# Designing a minibinder against an alphaproteobacterial cAMP-binding domain

The binder covers a mostly helical face of the target, where a greasy patch is fringed by acidic and basic side chains. The target is the cAMP-binding domain of CRP or a regulatory subunit of cAMP-dependent protein kinases, from Alphaproteobacteria. Every structure and every binding outcome on this page comes from computation, not from an experiment.

Target sequence: MTNPLIRKLDAFVRLSDDEKKALDALCGRTVVRRAGEDLIREGDRPEEVILLLEGWAFRYKLLPDGGRQIMAYLIPGDLCDIHIFILKEMDHSIGLLSDSTIGLIPEKAMVEFLDTHPRLSRALFWSTLVDEATLREWLANTLRREPFERVAHLLAEMWMRMKAVGLVQGETFDLPLTQTELGDTIGLNSVTVNRVLQRLRAEELITLKGERLSILDAKRLLAVSDFNPNYLHLDPRQPAGR
Starting design, a minibinder of 71 residues: MSEEEWRERFLFIMLEAARDLIRENPGVSKAEILALARSQVSLFEANLGPSDSPEYKKVRRLYRRIKEEAS

Folding the sequences together gives this model.
Amino acid sequence: MTNPLIRKLDAFVRLSDDEKKALDALCGRTVVRRAGEDLIREGDRPEEVILLLEGWAFRYKLLPDGGRQIMAYLIPGDLCDIHIFILKEMDHSIGLLSDSTIGLIPEKAMVEFLDTHPRLSRALFWSTLVDEATLREWLANTLRREPFERVAHLLAEMWMRMKAVGLVQGETFDLPLTQTELGDTIGLNSVTVNRVLQRLRAEELITLKGERLSILDAKRLLAVSDFNPNYLHLDPRQPAGR
Amino acid sequence: MSEEEWRERFLFIMLEAARDLIRENPGVSKAEILALARSQVSLFEANLGPSDSPEYKKVRRLYRRIKEEAS
């Protein structure tokens, strides 16, 4: 099984074989965790960086009224709590959407690894630029797009992110999200989310069955969502970077 | 190395990465790279405070240089 962090970082910076081996060695300790568990709770002071190897996770906050705001989805290749080096304590929670395999990297090992691999440190910094840009796009999507466009845009983003880590086969990939979770992400109630998903199916843009999403017409899905992938920066090796 | 020193070292490494990206003229603007570097330094100081440690002095010098090279 190819380490999805390697695939993610290789998309930003072409990695040497030695750099790929170093990344594999970094993630040597793994643990299986169950859907619904929290990896991190707001206020925690974890001492390990959590790499998501299989499954989905999400960043969230609980609101005073008991509601939930999902602030990011985490997919294989993501470092879930890299923020521990900058924050006094975690300012949000990280939960699992699916049964997952995680790699546990002690703080010291992570810093020593980055200190001795400057190209990988640049790739990590680049990925944090992409994370910030993604959050800005989520803000624009939620505030300015209509419900149909909003859901379609989120699905297109997830398709491209999963494709970048090699987890799309035949335009099909795992999407272990409930309609409630989709709604908690983009500010829609579950009835509205359901209606939009039914319309996406009726227009033959997607199928969604058994937590697997198939994109039936990628060109049309990108068009109806007004999707511009520029914020994902999926090809940082463009000619200007030589 | 203390917990504080590891965190200062991490910040320094991220700033070195930002400087190197600015010098390599990536597909993302220098202004965006500077903005993220500024955010990381500001968040670090708000949460953990600046210090007179030798490692944090290196952070401040590097950050100043990044601002100069991004302008």
């Amino acid at each position: 099984m190819t380490n999805p962090l390697i695939r993610k970082l290789d998309a930003f910076v072409r990695l040497s074989d030695d750099e790929k081996k170093a990344l594999d060695a970094l993630c040597g300790r793994t643990v299986v965790r169950r859907a619904g568990e929290d990896l991190i709770r707001e206020g925690d002071r974890p001492e390990e960086v959590i790499l998501l190897l299989e499954g989905w996770a999400f960043r969230y906050k609980l609101l005073p009224d008991g509601g939930r705001q999902i602030m990011a989805y985490l997919i294989p290749g993501d470092l879930c709590d890299i923020h521990i080096f900058i924050l006094k304590e975690m300012d949000h929670s990280i939960g699992l959407l699916s049964d997952s395999t995680i790699g546990l990297i002690p703080e010291k090992a992570m810093v020593e690894f980055l200190d001795t691999h400057p190209r990988l440190s640049r790739a990590l910094f680049w990925s944090t630029l992409v994370d910030e840009a993604t959050l800005r796009e989520w803000l624009a999507n939620t505030l300015r797009r209509e419900p149909f466009e909003r859901v379609a845009h989120l699905l297109a983003e997830m398709w491209m992110r999963m494709k970048a880590v090699g987890l799309v086969q035949g335009e099909t990939f795992d999407l272990p999200l409930t309609q409630t979770e989709l709604g908690d992400t983009i500010g829609l109630n579950s009835v509205t989310v359901n209606r939009v998903l039914q319309r996406l199916r009726a227009e033959e843009l997607i199928t969604l069955k058994g937590e697997r999403l198939s994109i039936l017409d990628a060109k049309r899905l990108l068009a109806v969502s007004d999707f511009n992938p520029n914020y994902l920066h999926l090809d940082p090796r463009q000619p200007a970077g030589r | 190395m203390s917990e504080e020193e590891w965190r200062e070292r991490f910040l320094f490494i991220m700033l070195e990465a930002a400087r190197d990206l600015i010098r390599e003229n990536p597909g993302v603007s220098k202004a965006e790279i500077l903005a993220l570097a500024r955010s990381q330094v500001s968040l670090f100081e708000a949460n953990l405070g600046p210090s007179d440690s030798p490692e944090y002095k290196k952070v401040r010098r590097l950050y100043r240089r990044i601002k100069e090279e991004a302008s």

At the middle of the target's patch is F125, with I86, L114, L124 and W126 around it. Acidic E107 and D115 lie to one side, and basic R122 to another. In the starting model, the binder's helix 1 lays F10, I13, M14, A17, A18 and L21 along this surface, while R7, R9 and E24 pair with target charges. Helix 2 adds I33, L36, L43, F44 and L48, and a loop holding P26 and V28 joins the two helices.

1. The first design carries two mutations, R to S at position 7 and L to M at position 36. In the starting model, R7 on helix 1 hydrogen-bonds to the backbone of the target's I84 and L87, packs against F85 and forms a salt bridge with E107. L36 on helix 2 rests on the target's F125, T128 and L129. The pair is predicted to be very harmful, and the start remains the running best. The model no longer places the binder with confidence, so there are no new contacts to read. Losing the charge of R7 may matter, but the two mutations cannot be separated here.

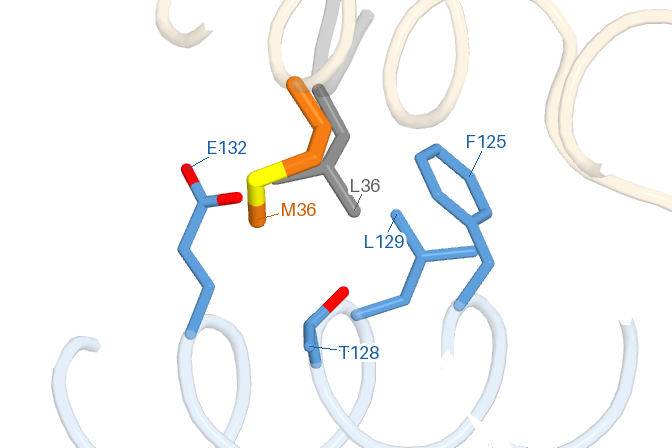
Close-up of L36M, with the old side chain in gray, the new one in orange and the target's F125, T128, L129 and E132 in blue. Only one of the repeated predictions is pictured each time, with dashes for its possible hydrogen bonds; only those that persist from model to model count as bonds in the text.

2. This design changes P to T at position 26, in the loop, and N to S at position 47, on helix 2. P26 packs against the target's W126, and N47 against its L87. Together the mutations are predicted to bind better than the start, and the design becomes the running best. T26 now only grazes W126, while S47 keeps L87 and adds a hydrogen bond to the backbone of the target's K88. The binder's E32 also gains a salt bridge with the target's R136. The added polar contacts probably help, though the shares of the two mutations are unknown.

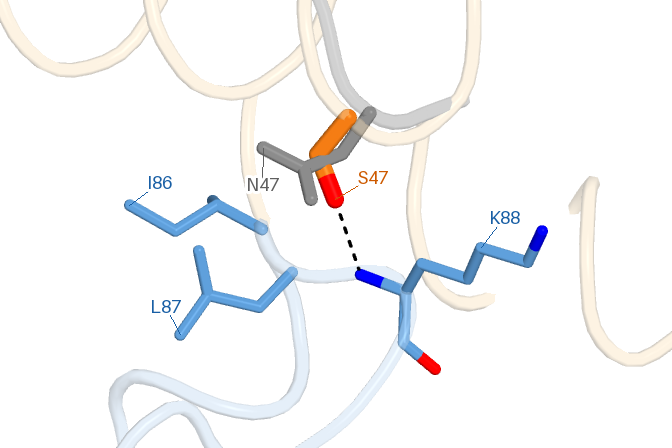
Close-up of N47S beside the target's I86, L87 and K88.

3. Here A becomes K at position 17, in the middle of helix 1, where the small alanine packs against the target's R122 and F125. The prediction puts this design far behind the running best, which stays in place. No trustworthy pose is returned for K17. A likely reason is that a long, positively charged side chain suits neither the tight space nor the neighboring positive charge of R122.

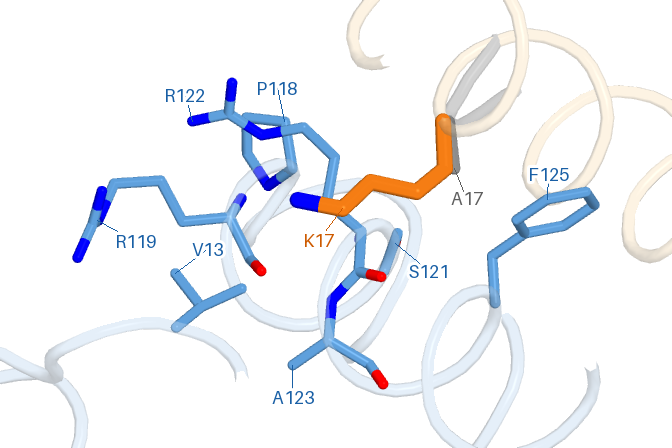
Close-up of A17K, laid onto the earlier design's pose, with the target's V13, P118, R119, S121, R122, A123 and F125.

4. The next mutation is P to R at position 50, in the loop after helix 2. P50 has no lasting contact with the target. The design comes out ahead in the prediction and becomes the running best. R50 has no lasting contact either, so the modelled interface does not explain the gain.

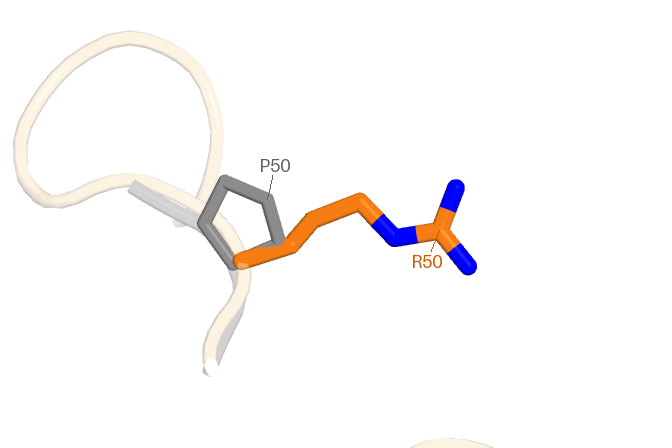
Close-up of P50R, with no target residue near enough to be drawn.

5. L becomes Y at position 21, toward the end of helix 1, where the leucine packs against the target's F125. The mutation is predicted to be harmless, about level with the running best, and it is not carried forward. Y21 reaches more of the target, touching R122, F125 and W126 and hydrogen-bonding to the backbone of R122. Elsewhere, the binder's L48 loses its contact with I86, which may offset the gain.

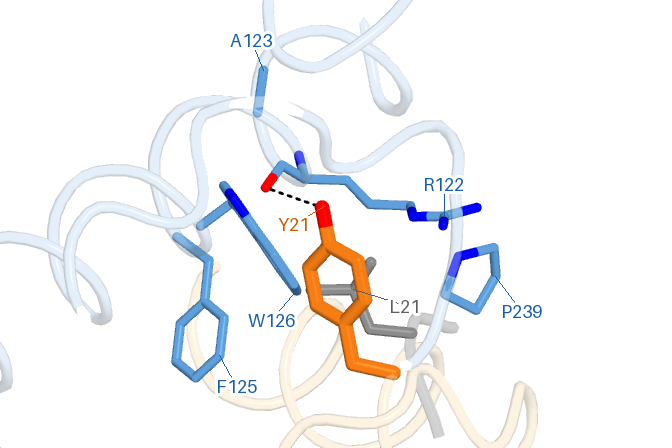
Close-up of L21Y with the target's R122, A123, F125, W126 and P239.

6. Position 17 changes again, this time from A to E. The alanine's neighbors are still the target's R122 and F125. This design is predicted to bind much more weakly than the running best, which is kept. The model again fails to settle on a pose. Glutamate has the opposite charge to R122, yet it does no better than lysine did, so size and polarity beside F125 look like the more probable problem.

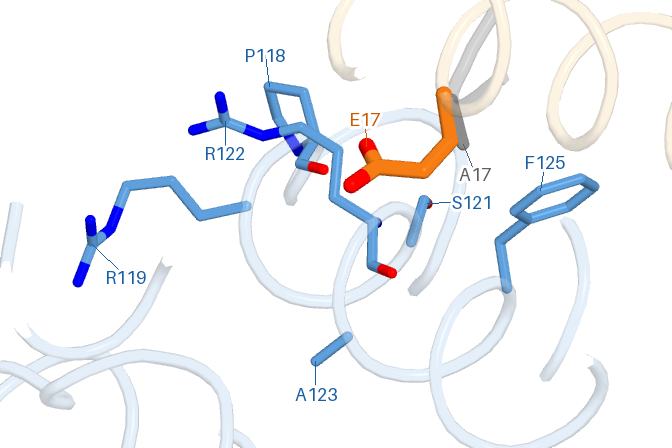
Close-up of A17E, laid onto the earlier design's pose, with the target's P118, R119, S121, R122, A123 and F125.

7. Two helix 1 mutations come together: F to W at position 10 and A to V at position 17. F10 sits among the target's I82, F85, I86 and L114, and A17 against R122 and F125. The pair is predicted to diminish binding severely, and the running best stands. Neither new side chain gets a reliable placement. Both are larger than the residues they replace, so crowding is a fair guess, but the result does not show which one is at fault.

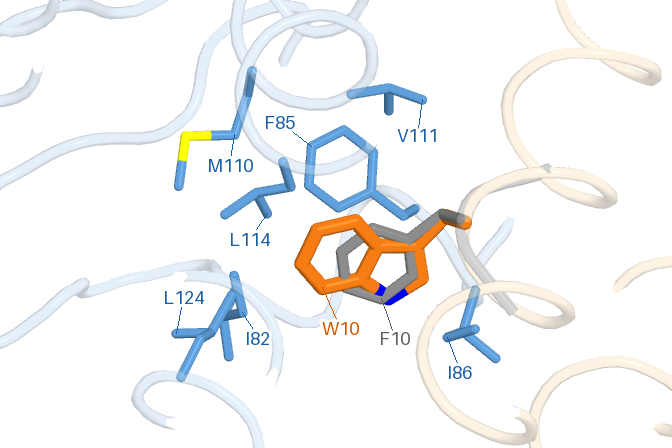
Close-up of F10W with the target's I82, F85, I86, M110, V111, L114 and L124.

8. On helix 2, Q becomes R at position 40, where the glutamine packs against the target's I86. Measured against the running best, the design is predicted to be far worse, and it is dropped. On paper R40 gains a good deal: a hydrogen bond to the target's H83 and a salt bridge with E132, with I86 still in contact. Meanwhile the binder's M14 loses S121 and L124. That loss may contribute, but the contacts do not really account for so large a drop.

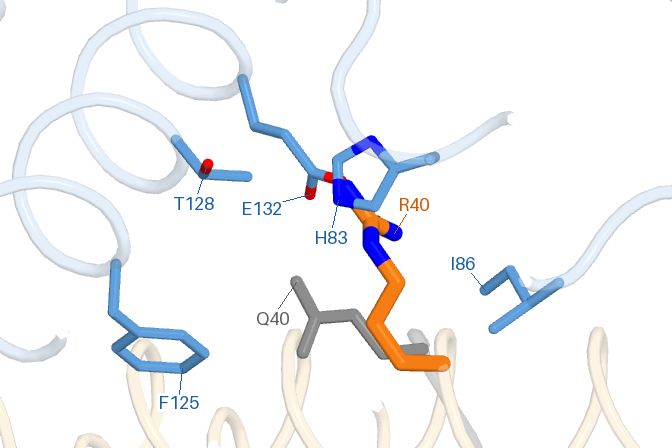
Close-up of Q40R with the target's H83, I86, F125, T128 and E132.

9. W becomes R at position 6, near the start of helix 1. The tryptophan packs against the target's K108, V111 and E112. This mutation is predicted to boost binding, and the design is the new running best. R6 forms a salt bridge with the target's E107 and still touches K108, although the binder's Q40 and L48 both lose I86. Placing a positive charge beside an acidic residue is the likely benefit.

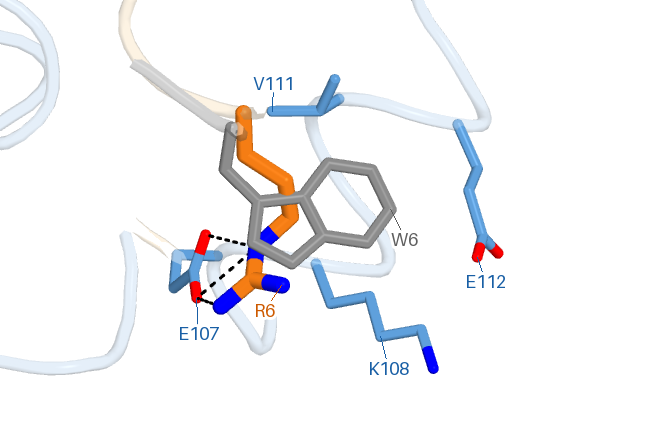
Close-up of W6R with the target's E107, K108, V111 and E112.

10. M becomes G at position 14, on helix 1, removing a side chain that packs against the target's S121, L124 and F125. The design is predicted to be very harmful to binding, and the running best does not change. No confident pose emerges. Glycine leaves nothing to fill this greasy spot, and it also tends to loosen helices; either could be responsible.

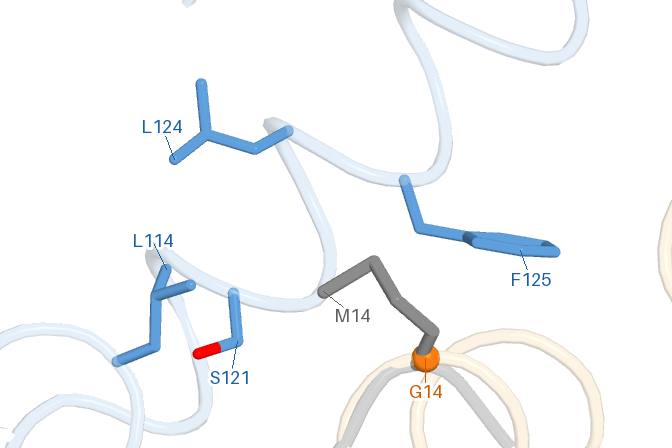
Close-up of M14G with the target's L114, S121, L124 and F125.

11. Near the front of helix 1, E becomes K at position 3. In the running best, E3 makes no lasting contact with the target. The prediction calls the two designs about equal, and the mutation is not kept. K3 comes only loosely near the target's P46, E47 and E107. Its charge is suited to the two acids, but contacts this slight probably add little.

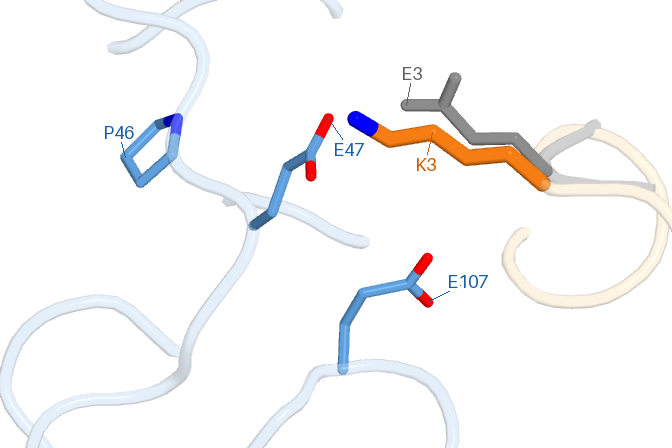
Close-up of E3K with the target's P46, E47 and E107.

12. Three mutations arrive at once: V to I at position 28 in the loop, and Q to M at position 40 and L to R at position 43 on helix 2. V28 packs against the target's W126 and L129, Q40 makes only light contact with I86, F125 and T128, and L43 packs against I86 and L87. The design is predicted to bind more tightly and becomes the running best. I28 now touches the target's F12, L129 and H233, M40 packs firmly on F125 and T128, and R43 keeps L87 while forming a salt bridge with D91. The binder's L21 also reaches F12. Greasier contacts and a matched charge fit the gain, which cannot be divided among the three.

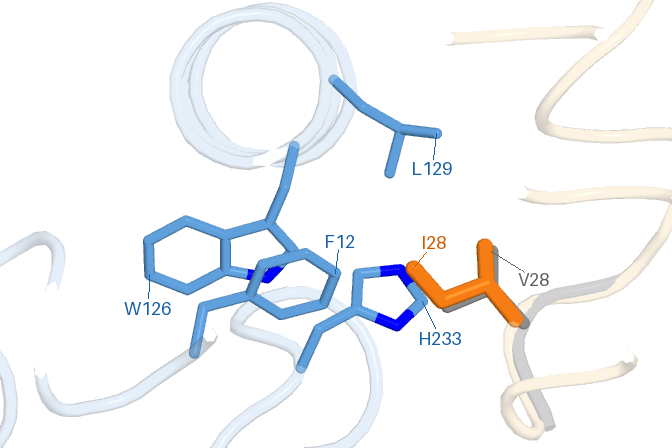
Close-up of V28I with the target's F12, W126, L129 and H233.

13. Serine replaces I at position 13, L at position 36 and R at position 43. I13 packs against the target's L114 and D115, L36 against F125, T128 and L129, and R43 holds L87 and the salt bridge with D91. The triple mutant is predicted to bind worse, so the running best is retained. S13 hydrogen-bonds to D115 and S36 to E132, while S43 makes only faint contact with I86 and L87. The new hydrogen bonds probably do not repay the lost greasy surface and salt bridge, though no single serine can be blamed.

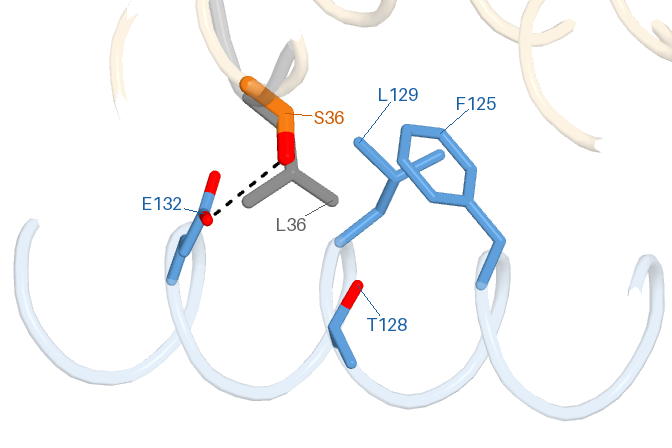
Close-up of L36S with the target's F125, T128, L129 and E132.

14. Position 14 is revisited with M to A. The methionine still packs against the target's S121, L124 and F125. The design falls behind the running best in the prediction and is set aside. A14 has only a light touch on F125, and the binder's M40 loses T128, while L48 regains I86. The short side chain probably leaves too much of the greasy patch uncovered.

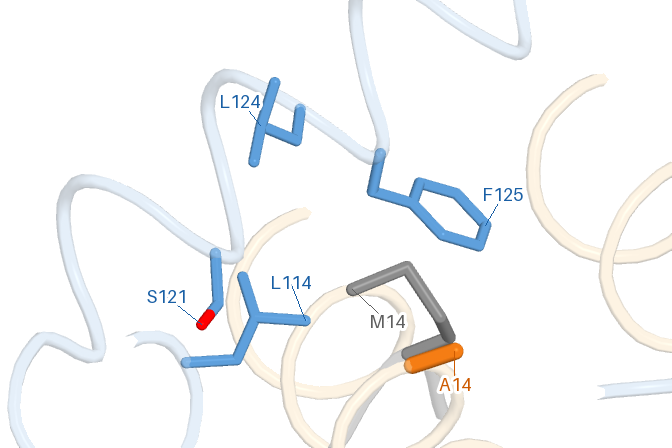
Close-up of M14A with the target's L114, S121, L124 and F125.

15. At position 7, R becomes I. The arginine hydrogen-bonds to the backbone of the target's I84 and packs against F85. Alone, this mutation is predicted to be strongly harmful, and the running best holds. I7 packs against F85 and I86, but it cannot replace the hydrogen bond, and the binder's R43 loses its salt bridge with D91. The polar, charged end of arginine seems to matter more here than added grease.

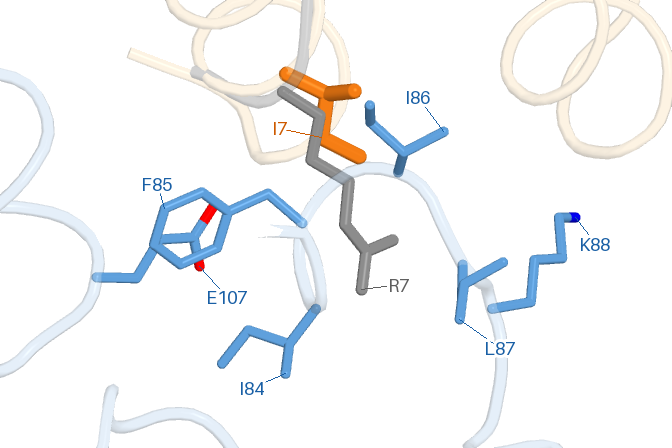
Close-up of R7I with the target's I84, F85, I86, L87, K88 and E107.

16. F becomes Y at position 10, where the phenylalanine packs against the target's I82, F85, I86 and L114. The change is predicted to make next to no difference, and the running best is left as it is. Y10 touches the same target residues. The ring is kept, which probably explains why the extra hydroxyl costs so little.

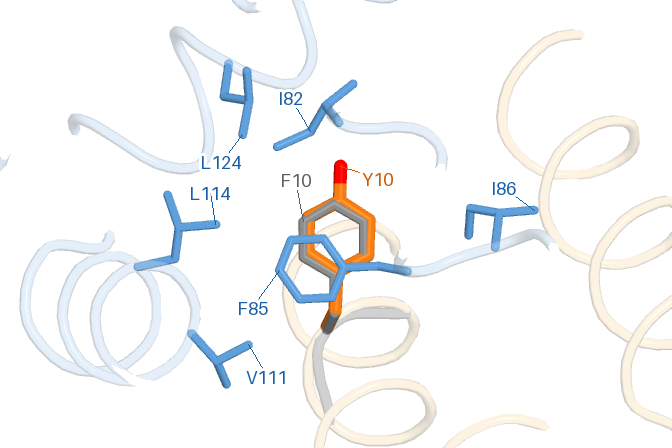
Close-up of F10Y with the target's I82, F85, I86, V111, L114 and L124.

The overall best is therefore design 12, which carries W6R, P26T, V28I, Q40M, L43R, N47S and P50R. It is predicted to bind far better than the start, with a confidently modelled interface.

Final design: MSEEERRERFLFIMLEAARDLIRENTGISKAEILALARSMVSRFEASLGRSDSPEYKKVRRLYRRIKEEAS

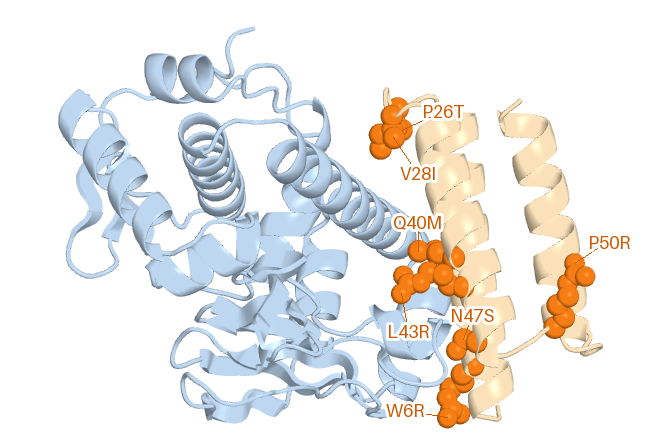
The whole final complex, with the target in pale blue, the binder in pale orange and the side chains that differ from the start as orange spheres.

What this target wants from a binder, as far as the predictions go, is a greasy core with charges matched around its edge. On helix 1, they favor a long, flexible methionine at position 14, since alanine is worse and glycine worse still. They favor a small alanine at 17, where lysine and glutamate each fail alone and valine fails alongside F10W. Position 10 wants an aromatic ring: phenylalanine and tyrosine do equally well, while tryptophan is tested only in that same failed pair. Position 21 accepts leucine or tyrosine.

Around the edge, the predictions favor arginine at 6, near the target's E107, and at 7, where isoleucine fails alone and serine fails alongside L36M. Arginine at 43, facing D91, is promising, but it is tested only in combinations. Position 40 seems to prefer methionine to arginine, although the methionine arrives with other mutations. Leucine at 36 and isoleucine at 13 look worth keeping, with the same caution, as their replacements are never tried alone. Isoleucine at 28 and the pair of threonine at 26 and serine at 47 also belong to favored combinations. Arginine at 50 helps for reasons the contacts do not show, and position 3 appears indifferent to charge.

The main things to avoid are bulk or charge at 17, a shortened side chain at 14, and the loss of arginine at 7. Position 40 adds a caution: a new salt bridge in the model does not guarantee a better prediction.